# Shaping a nanobody against an Anaerolineae monooxygenase

A methionine sits on a helix of the target, an antibiotic biosynthesis monooxygenase from Anaerolineae, at a site that also spans loops and strands. All structures and outcomes here are computed, and experiments might show otherwise.

Target sequence: MAYIYQVSFDIKPEQMNQIEIGASLERTAGYLRTLLPEAPGFITVRAMYALDYQESIHIVVETAWQTWDDLEGHRHSALAEDKVLMEFQPHISLQHLTVHLYEDMA

Starting nanobody: QVQLQESGGGLVQAGGSLRLSCVASGRSIRRHLVVWFRQAPGKERKFVAAILGSITNYAESVKGRFTISRDNAKNTVHLQMNSLKPEDTAVYYCHSLDMFDGKQYWGKGTQVTVSS

Residues are numbered sequentially along each chain, not by an antibody scheme. Every substitution is made in the nanobody, and each step is compared with the reference, the best design so far.

## Step 1

What does aspartate 101 to phenylalanine do in CDR3?

Prediction: A large loss. The binder's Asp101 only grazes target Val99 and Leu101, and the variant cannot be placed reliably. The loop may not accommodate a bulky ring in place of a small charged group.

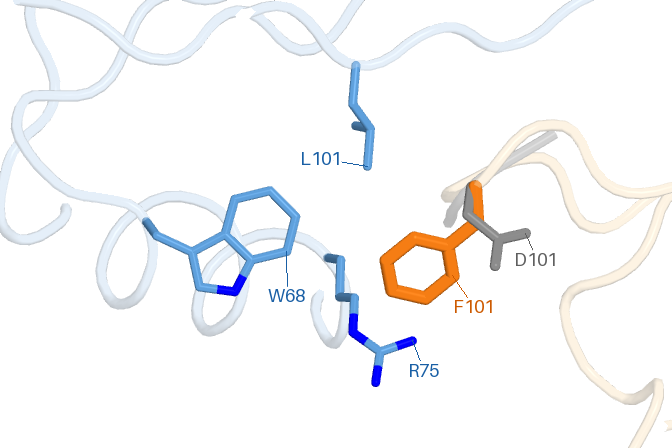
Aspartate 101 to phenylalanine, overlaid on the earlier pose, with the old side chain gray, the new one orange and target Trp68, Arg75 and Leu101 blue. The close-ups each come from a single predicted structure, whose polar contacts are dashed; the text counts only contacts that most of the models share.

## Step 2

How does leucine 52 to alanine fare in CDR2?

Prediction: It scores far below the reference. The leucine only brushes target Leu85 and Leu97, yet trimming it leaves the binding mode uncertain. Its bulk may matter more than those light contacts suggest.

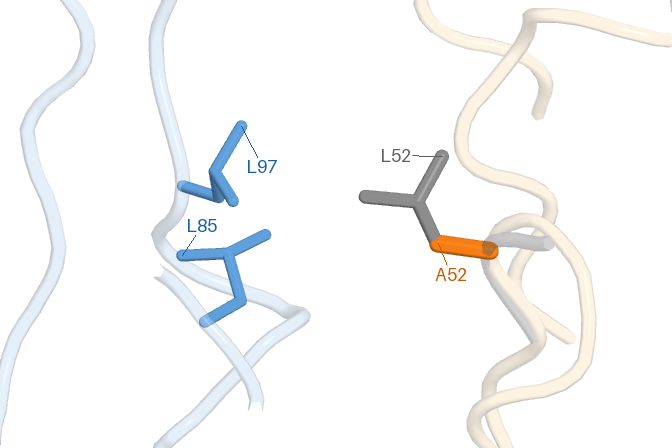
Leucine 52 to alanine, overlaid on the earlier pose, near target Leu85 and Leu97.

## Step 3

What follows from asparagine 57 to glutamine in CDR2?

Prediction: A gain, and Gln57 is carried forward. Both amides hydrogen-bond to the backbone of target Ile92 and Leu94. The longer one may let the binder settle differently, since its Leu52 now rests against target Leu85 and its Phe100 reaches target Leu71.

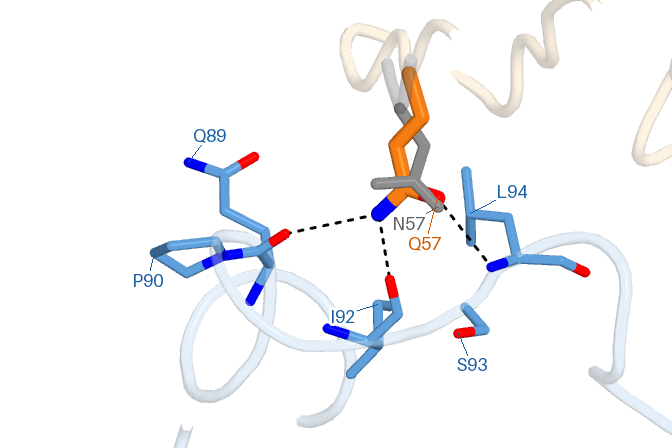
Asparagine 57 to glutamine beside target Gln89, Ile92 and Leu94.

## Step 4

What is the effect of leucine 97 to threonine in CDR3?

Prediction: Predicted binding is weaker. The binder's leucine meets the target's own Leu97, a hydrophobic pairing that the shorter threonine does not sustain in this pose.

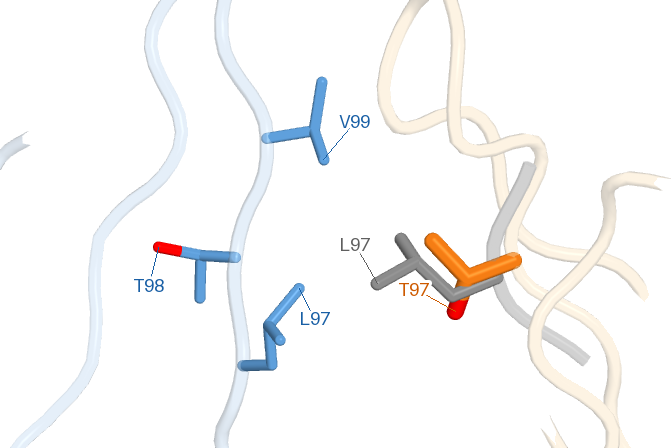
Leucine 97 to threonine opposite target Leu97 and Val99.

## Step 5

How does aspartate 101 to valine compare in CDR3?

Prediction: The loss is large. Valine makes firmer contact with target Leu101 than aspartate does, so contacts do not explain the result. With both hydrophobic replacements scoring poorly, the loop may depend on aspartate's polarity or shape.

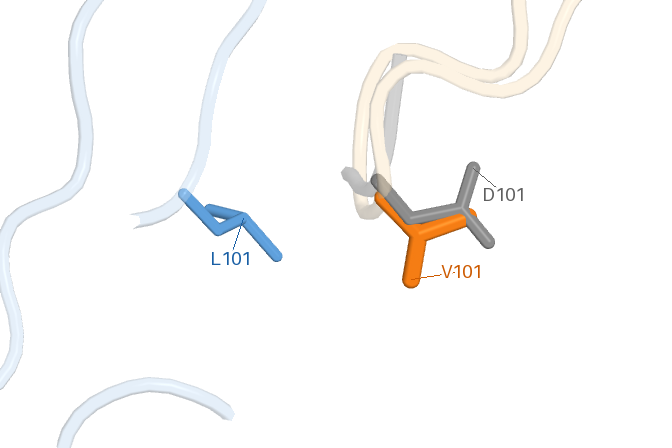
Aspartate 101 to valine next to target Leu101.

## Step 6

What comes of phenylalanine 100 to isoleucine in CDR3?

Prediction: The variant scores below the reference. The ring lies against target Trp68, Leu71, Glu72, Arg75 and Leu101, whereas isoleucine meets only His76. A new backbone hydrogen bond between binder Met99 and target Arg75 apparently cannot replace that broad surface.

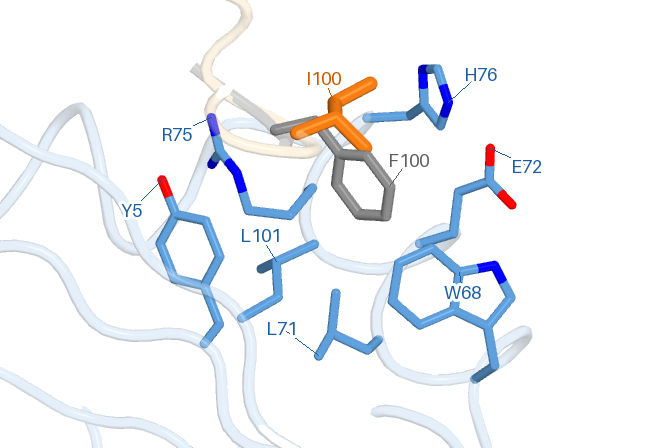
Phenylalanine 100 to isoleucine among target Trp68, Leu71, Arg75 and His76.

## Step 7

What happens with leucine 33 to methionine in CDR1 plus leucine 97 to valine in CDR3?

Prediction: Together they give a loss. Methionine keeps target Leu94 and adds Gln95, and binder Asp98 forms a salt bridge with target Arg75. Valine, however, loses hold of target Leu97. This echoes step 4, though neither substitution is isolated.

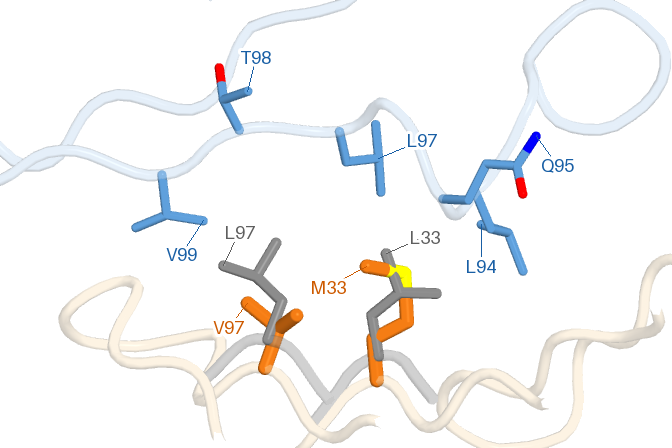
Leucine 33 to methionine and leucine 97 to valine, with target Leu94, Gln95 and Leu97.

## Step 8

What results from arginine 30 to lysine in CDR1, with isoleucine 55 to leucine and glutamine 57 to lysine in CDR2?

Prediction: Predicted binding is stronger, and all three enter the reference. The nanobody settles in a different position. Its residue 55 moves from target Leu85, Met86 and Gln89 to Asp82, Lys83 and Met86, while Lys57 trades the backbone hydrogen bonds for contact with target Gln89.

Binder Arg31 gives up a salt bridge with target Glu81 but hydrogen-bonds to the backbone of target Arg75. Position 30 has no lasting contact either way. No single substitution can take the credit.

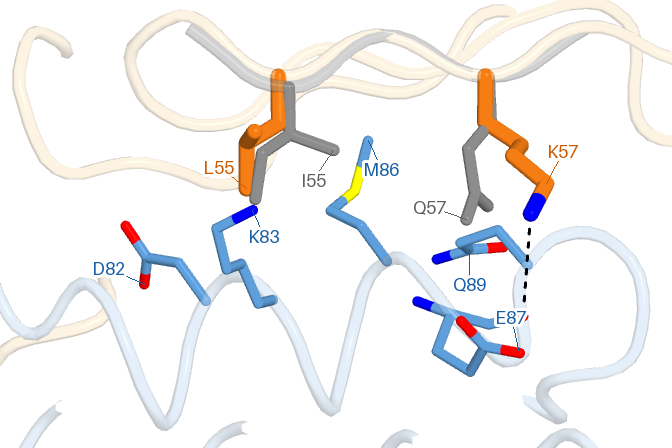
Isoleucine 55 to leucine and glutamine 57 to lysine, with the old binder overlaid on the new pose, near target Asp82, Lys83, Met86 and Gln89.

## Step 9

How does CDR3 respond to phenylalanine 100 to histidine, aspartate 101 to glutamine and glycine 102 to alanine?

Prediction: The trio scores far below the reference, with no dependable model of the complex. The binder's Phe100 had rested against target Arg75 and His76, while the other two skimmed target Val99. A more polar ring, a lost charge or a stiffer backbone could each contribute.

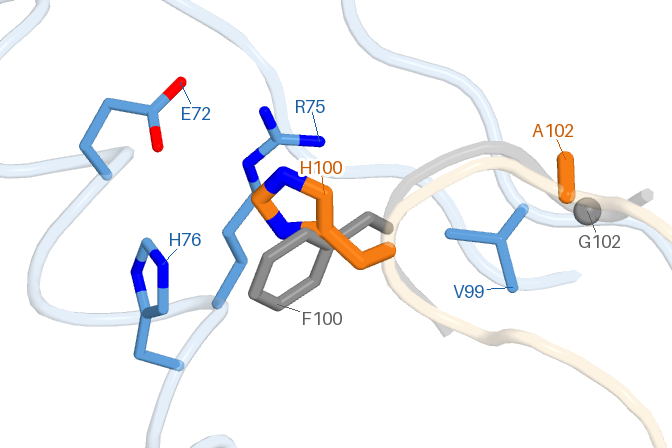
Phenylalanine 100 to histidine and glycine 102 to alanine, near target Arg75, His76 and Val99.

## Step 10

What does leucine 97 to threonine do in the present reference?

Prediction: A gain, so Thr97 is kept. Unlike in step 4, threonine maintains the contact with target Leu97. The repositioning in step 8 probably brings that residue within reach of a shorter side chain, so the same substitution can have opposite effects in different poses.

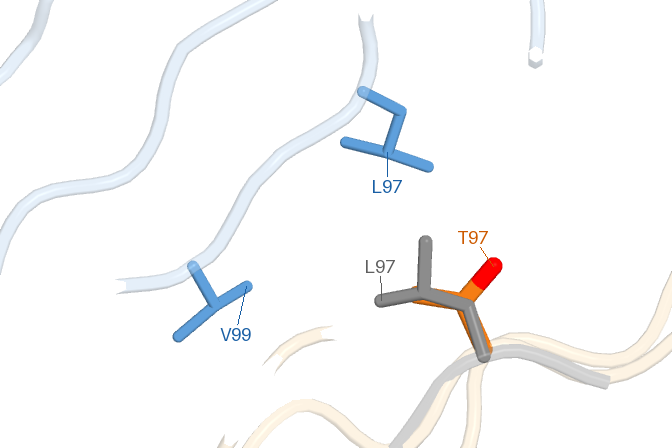
Leucine 97 to threonine facing target Leu97 and Val99.

## Step 11

Where does leucine 52 to tryptophan leave the design?

Prediction: Predicted binding is much weaker. Tryptophan adds target Leu79 and Lys83 to leucine's partners, Asp82 and Met86, but binder Arg31 loses its hold on target Arg75, His76 and Ser77. The large ring seems to gain local contact by displacing CDR1.

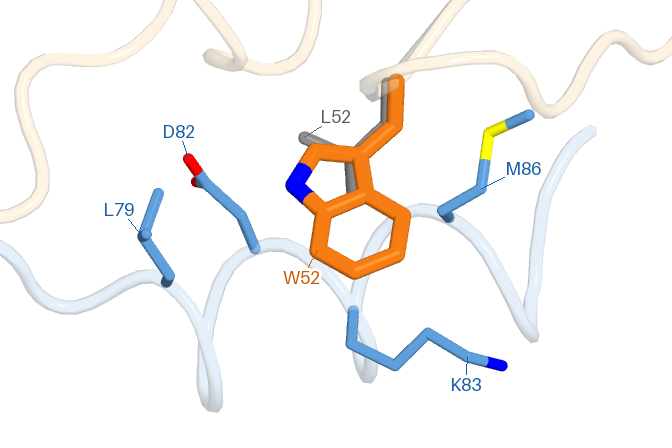
Leucine 52 to tryptophan, with the old binder overlaid on the new pose, against target Leu79, Asp82, Lys83 and Met86.

## Step 12

What do lysine 57 to asparagine in CDR2 and aspartate 98 to serine in CDR3 do together?

Prediction: They score above the reference, and both are retained. Lysine simply leans on target Gln89, whereas asparagine hydrogen-bonds to it and to the backbone of target Met86, also touching Pro90. Binder residue 98 grazes target Val99 before and after. The amide's new bonds are a plausible cause, but it is not tested alone.

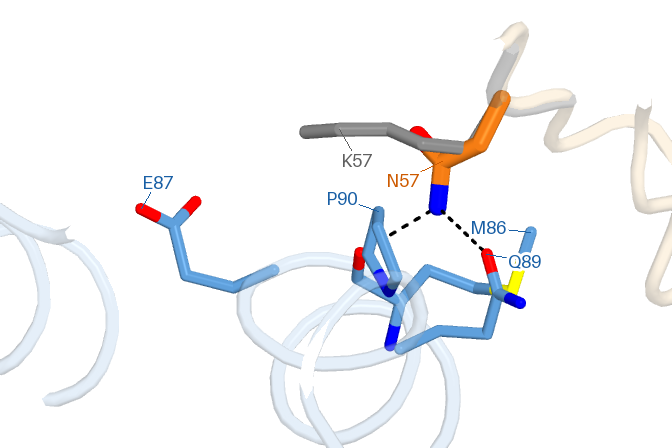
Lysine 57 to asparagine beside target Met86, Gln89 and Pro90.

## Step 13

What is the outcome of leucine 52 to histidine?

Prediction: A large loss, with no trustworthy placement of the binder. A rigid, polar ring may be a poor substitute for leucine's hydrocarbon surface against target Asp82 and Met86.

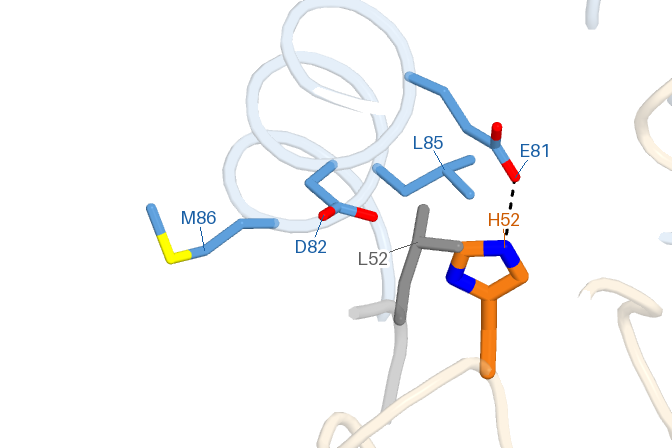
Leucine 52 to histidine near target Asp82, Leu85 and Met86.

## Step 14

How does leucine 55 to phenylalanine perform in CDR2?

Prediction: Predicted binding is weaker. The ring keeps target Asp82, Lys83 and Met86 and adds Leu79, so the contacts offer no clear reason. Leucine may simply fit this helical surface more comfortably.

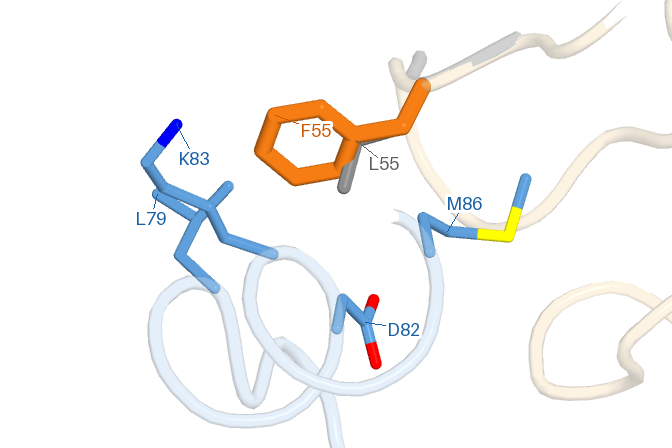
Leucine 55 to phenylalanine against target Leu79, Asp82, Lys83 and Met86.

## Step 15

What does glutamine 104 to leucine bring to CDR3?

Prediction: It scores far below the reference. Glutamine hydrogen-bonds to the backbone of target Leu94, which a leucine side chain cannot do. The variant's orientation becomes uncertain, suggesting that this bond helps anchor the loop.

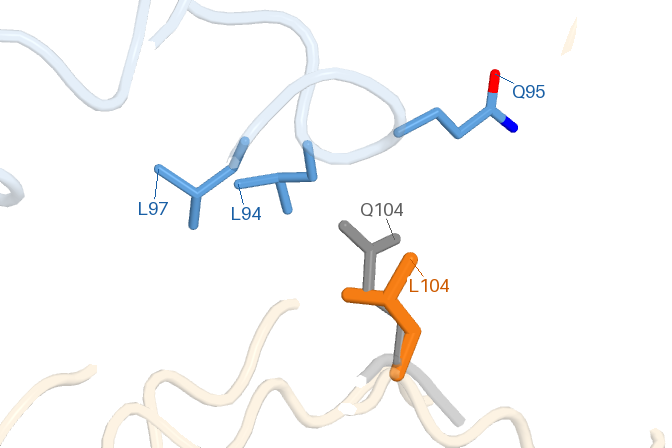
Glutamine 104 to leucine near target Leu94, Gln95 and Leu97.

## Step 16

How does the design take leucine 52 to glutamine?

Prediction: The predicted loss is large. Binder residue 52 leaves target Asp82 and Met86 for Leu94, and binder Arg31, Leu33 and Phe47 lose target His76, Gln89 and Pro90, respectively. Smaller, larger and polar replacements all fare badly, suggesting that both leucine's size and its hydrophobicity count.

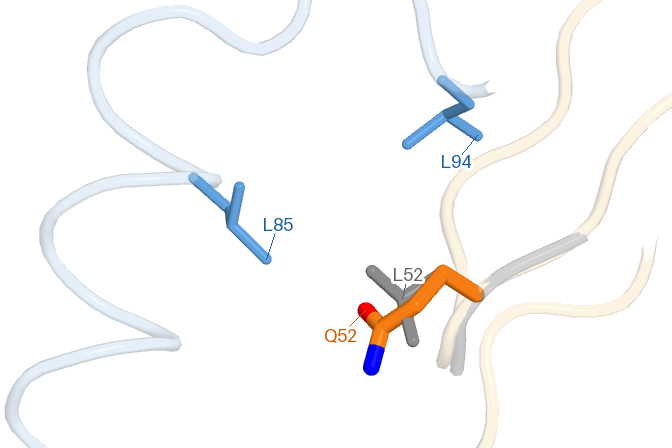
Leucine 52 to glutamine, with the old binder overlaid on the new pose, near target Leu85 and Leu94.

## Step 17

What happens with serine 98 to isoleucine in CDR3?

Prediction: Predicted binding is far weaker, and the complex cannot be modelled reliably. Serine's faint contact with target Val99 explains little. A branched, hydrophobic side chain may disturb the loop itself.

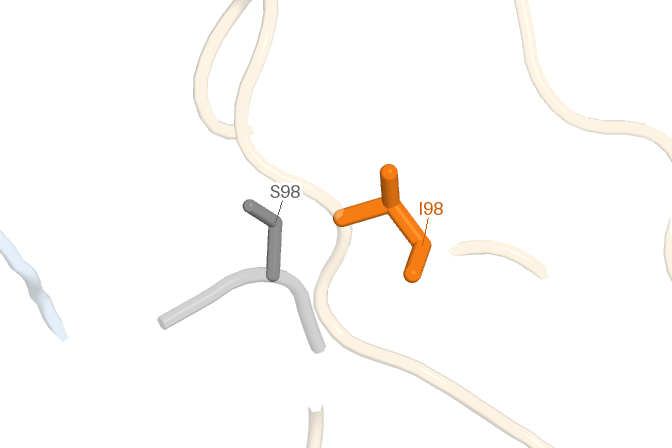
Serine 98 to isoleucine, overlaid on the earlier pose, with no target residue close enough to draw.

## What the predictions favor

The best design comes from step 12 and scores far above the start, with a confidently modelled interface. It carries Lys30, Leu55, Thr97 and Ser98, with position 57 back at asparagine.

Final nanobody: QVQLQESGGGLVQAGGSLRLSCVASGRSIKRHLVVWFRQAPGKERKFVAAILGSLTNYAESVKGRFTISRDNAKNTVHLQMNSLKPEDTAVYYCHSTSMFDGKQYWGKGTQVTVSS

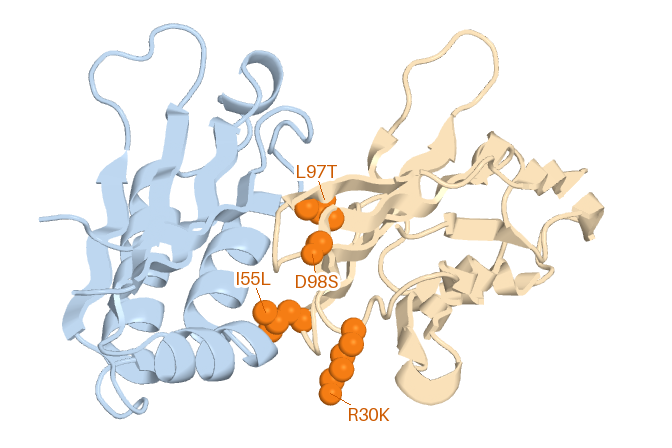
The final complex, with the target pale blue, the binder pale orange and side chains that differ from the start as orange spheres.

Along the target helix bearing Asp82, Met86 and Gln89, the predictions favor leucines at binder positions 52 and 55 and a hydrogen-bonding amide at 57. Target Arg75 and His76 are met by the binder's aromatic Phe100 and by its Arg31, which also forms a salt bridge with target Asp82.

Target Leu94 takes a backbone hydrogen bond from binder Gln104 and contacts binder Phe37, His95 and Trp106. In this pose, the binder's compact Thr97 suits target Leu97. Binder Met99, never varied, lies against target Val7, Leu85 and Val99 and makes a backbone hydrogen bond to target Tyr5.

In the binder, the predictions argue against replacing Leu52 or Phe100, placing a ring at 55, or putting hydrophobic side chains at 98, 101 or 104.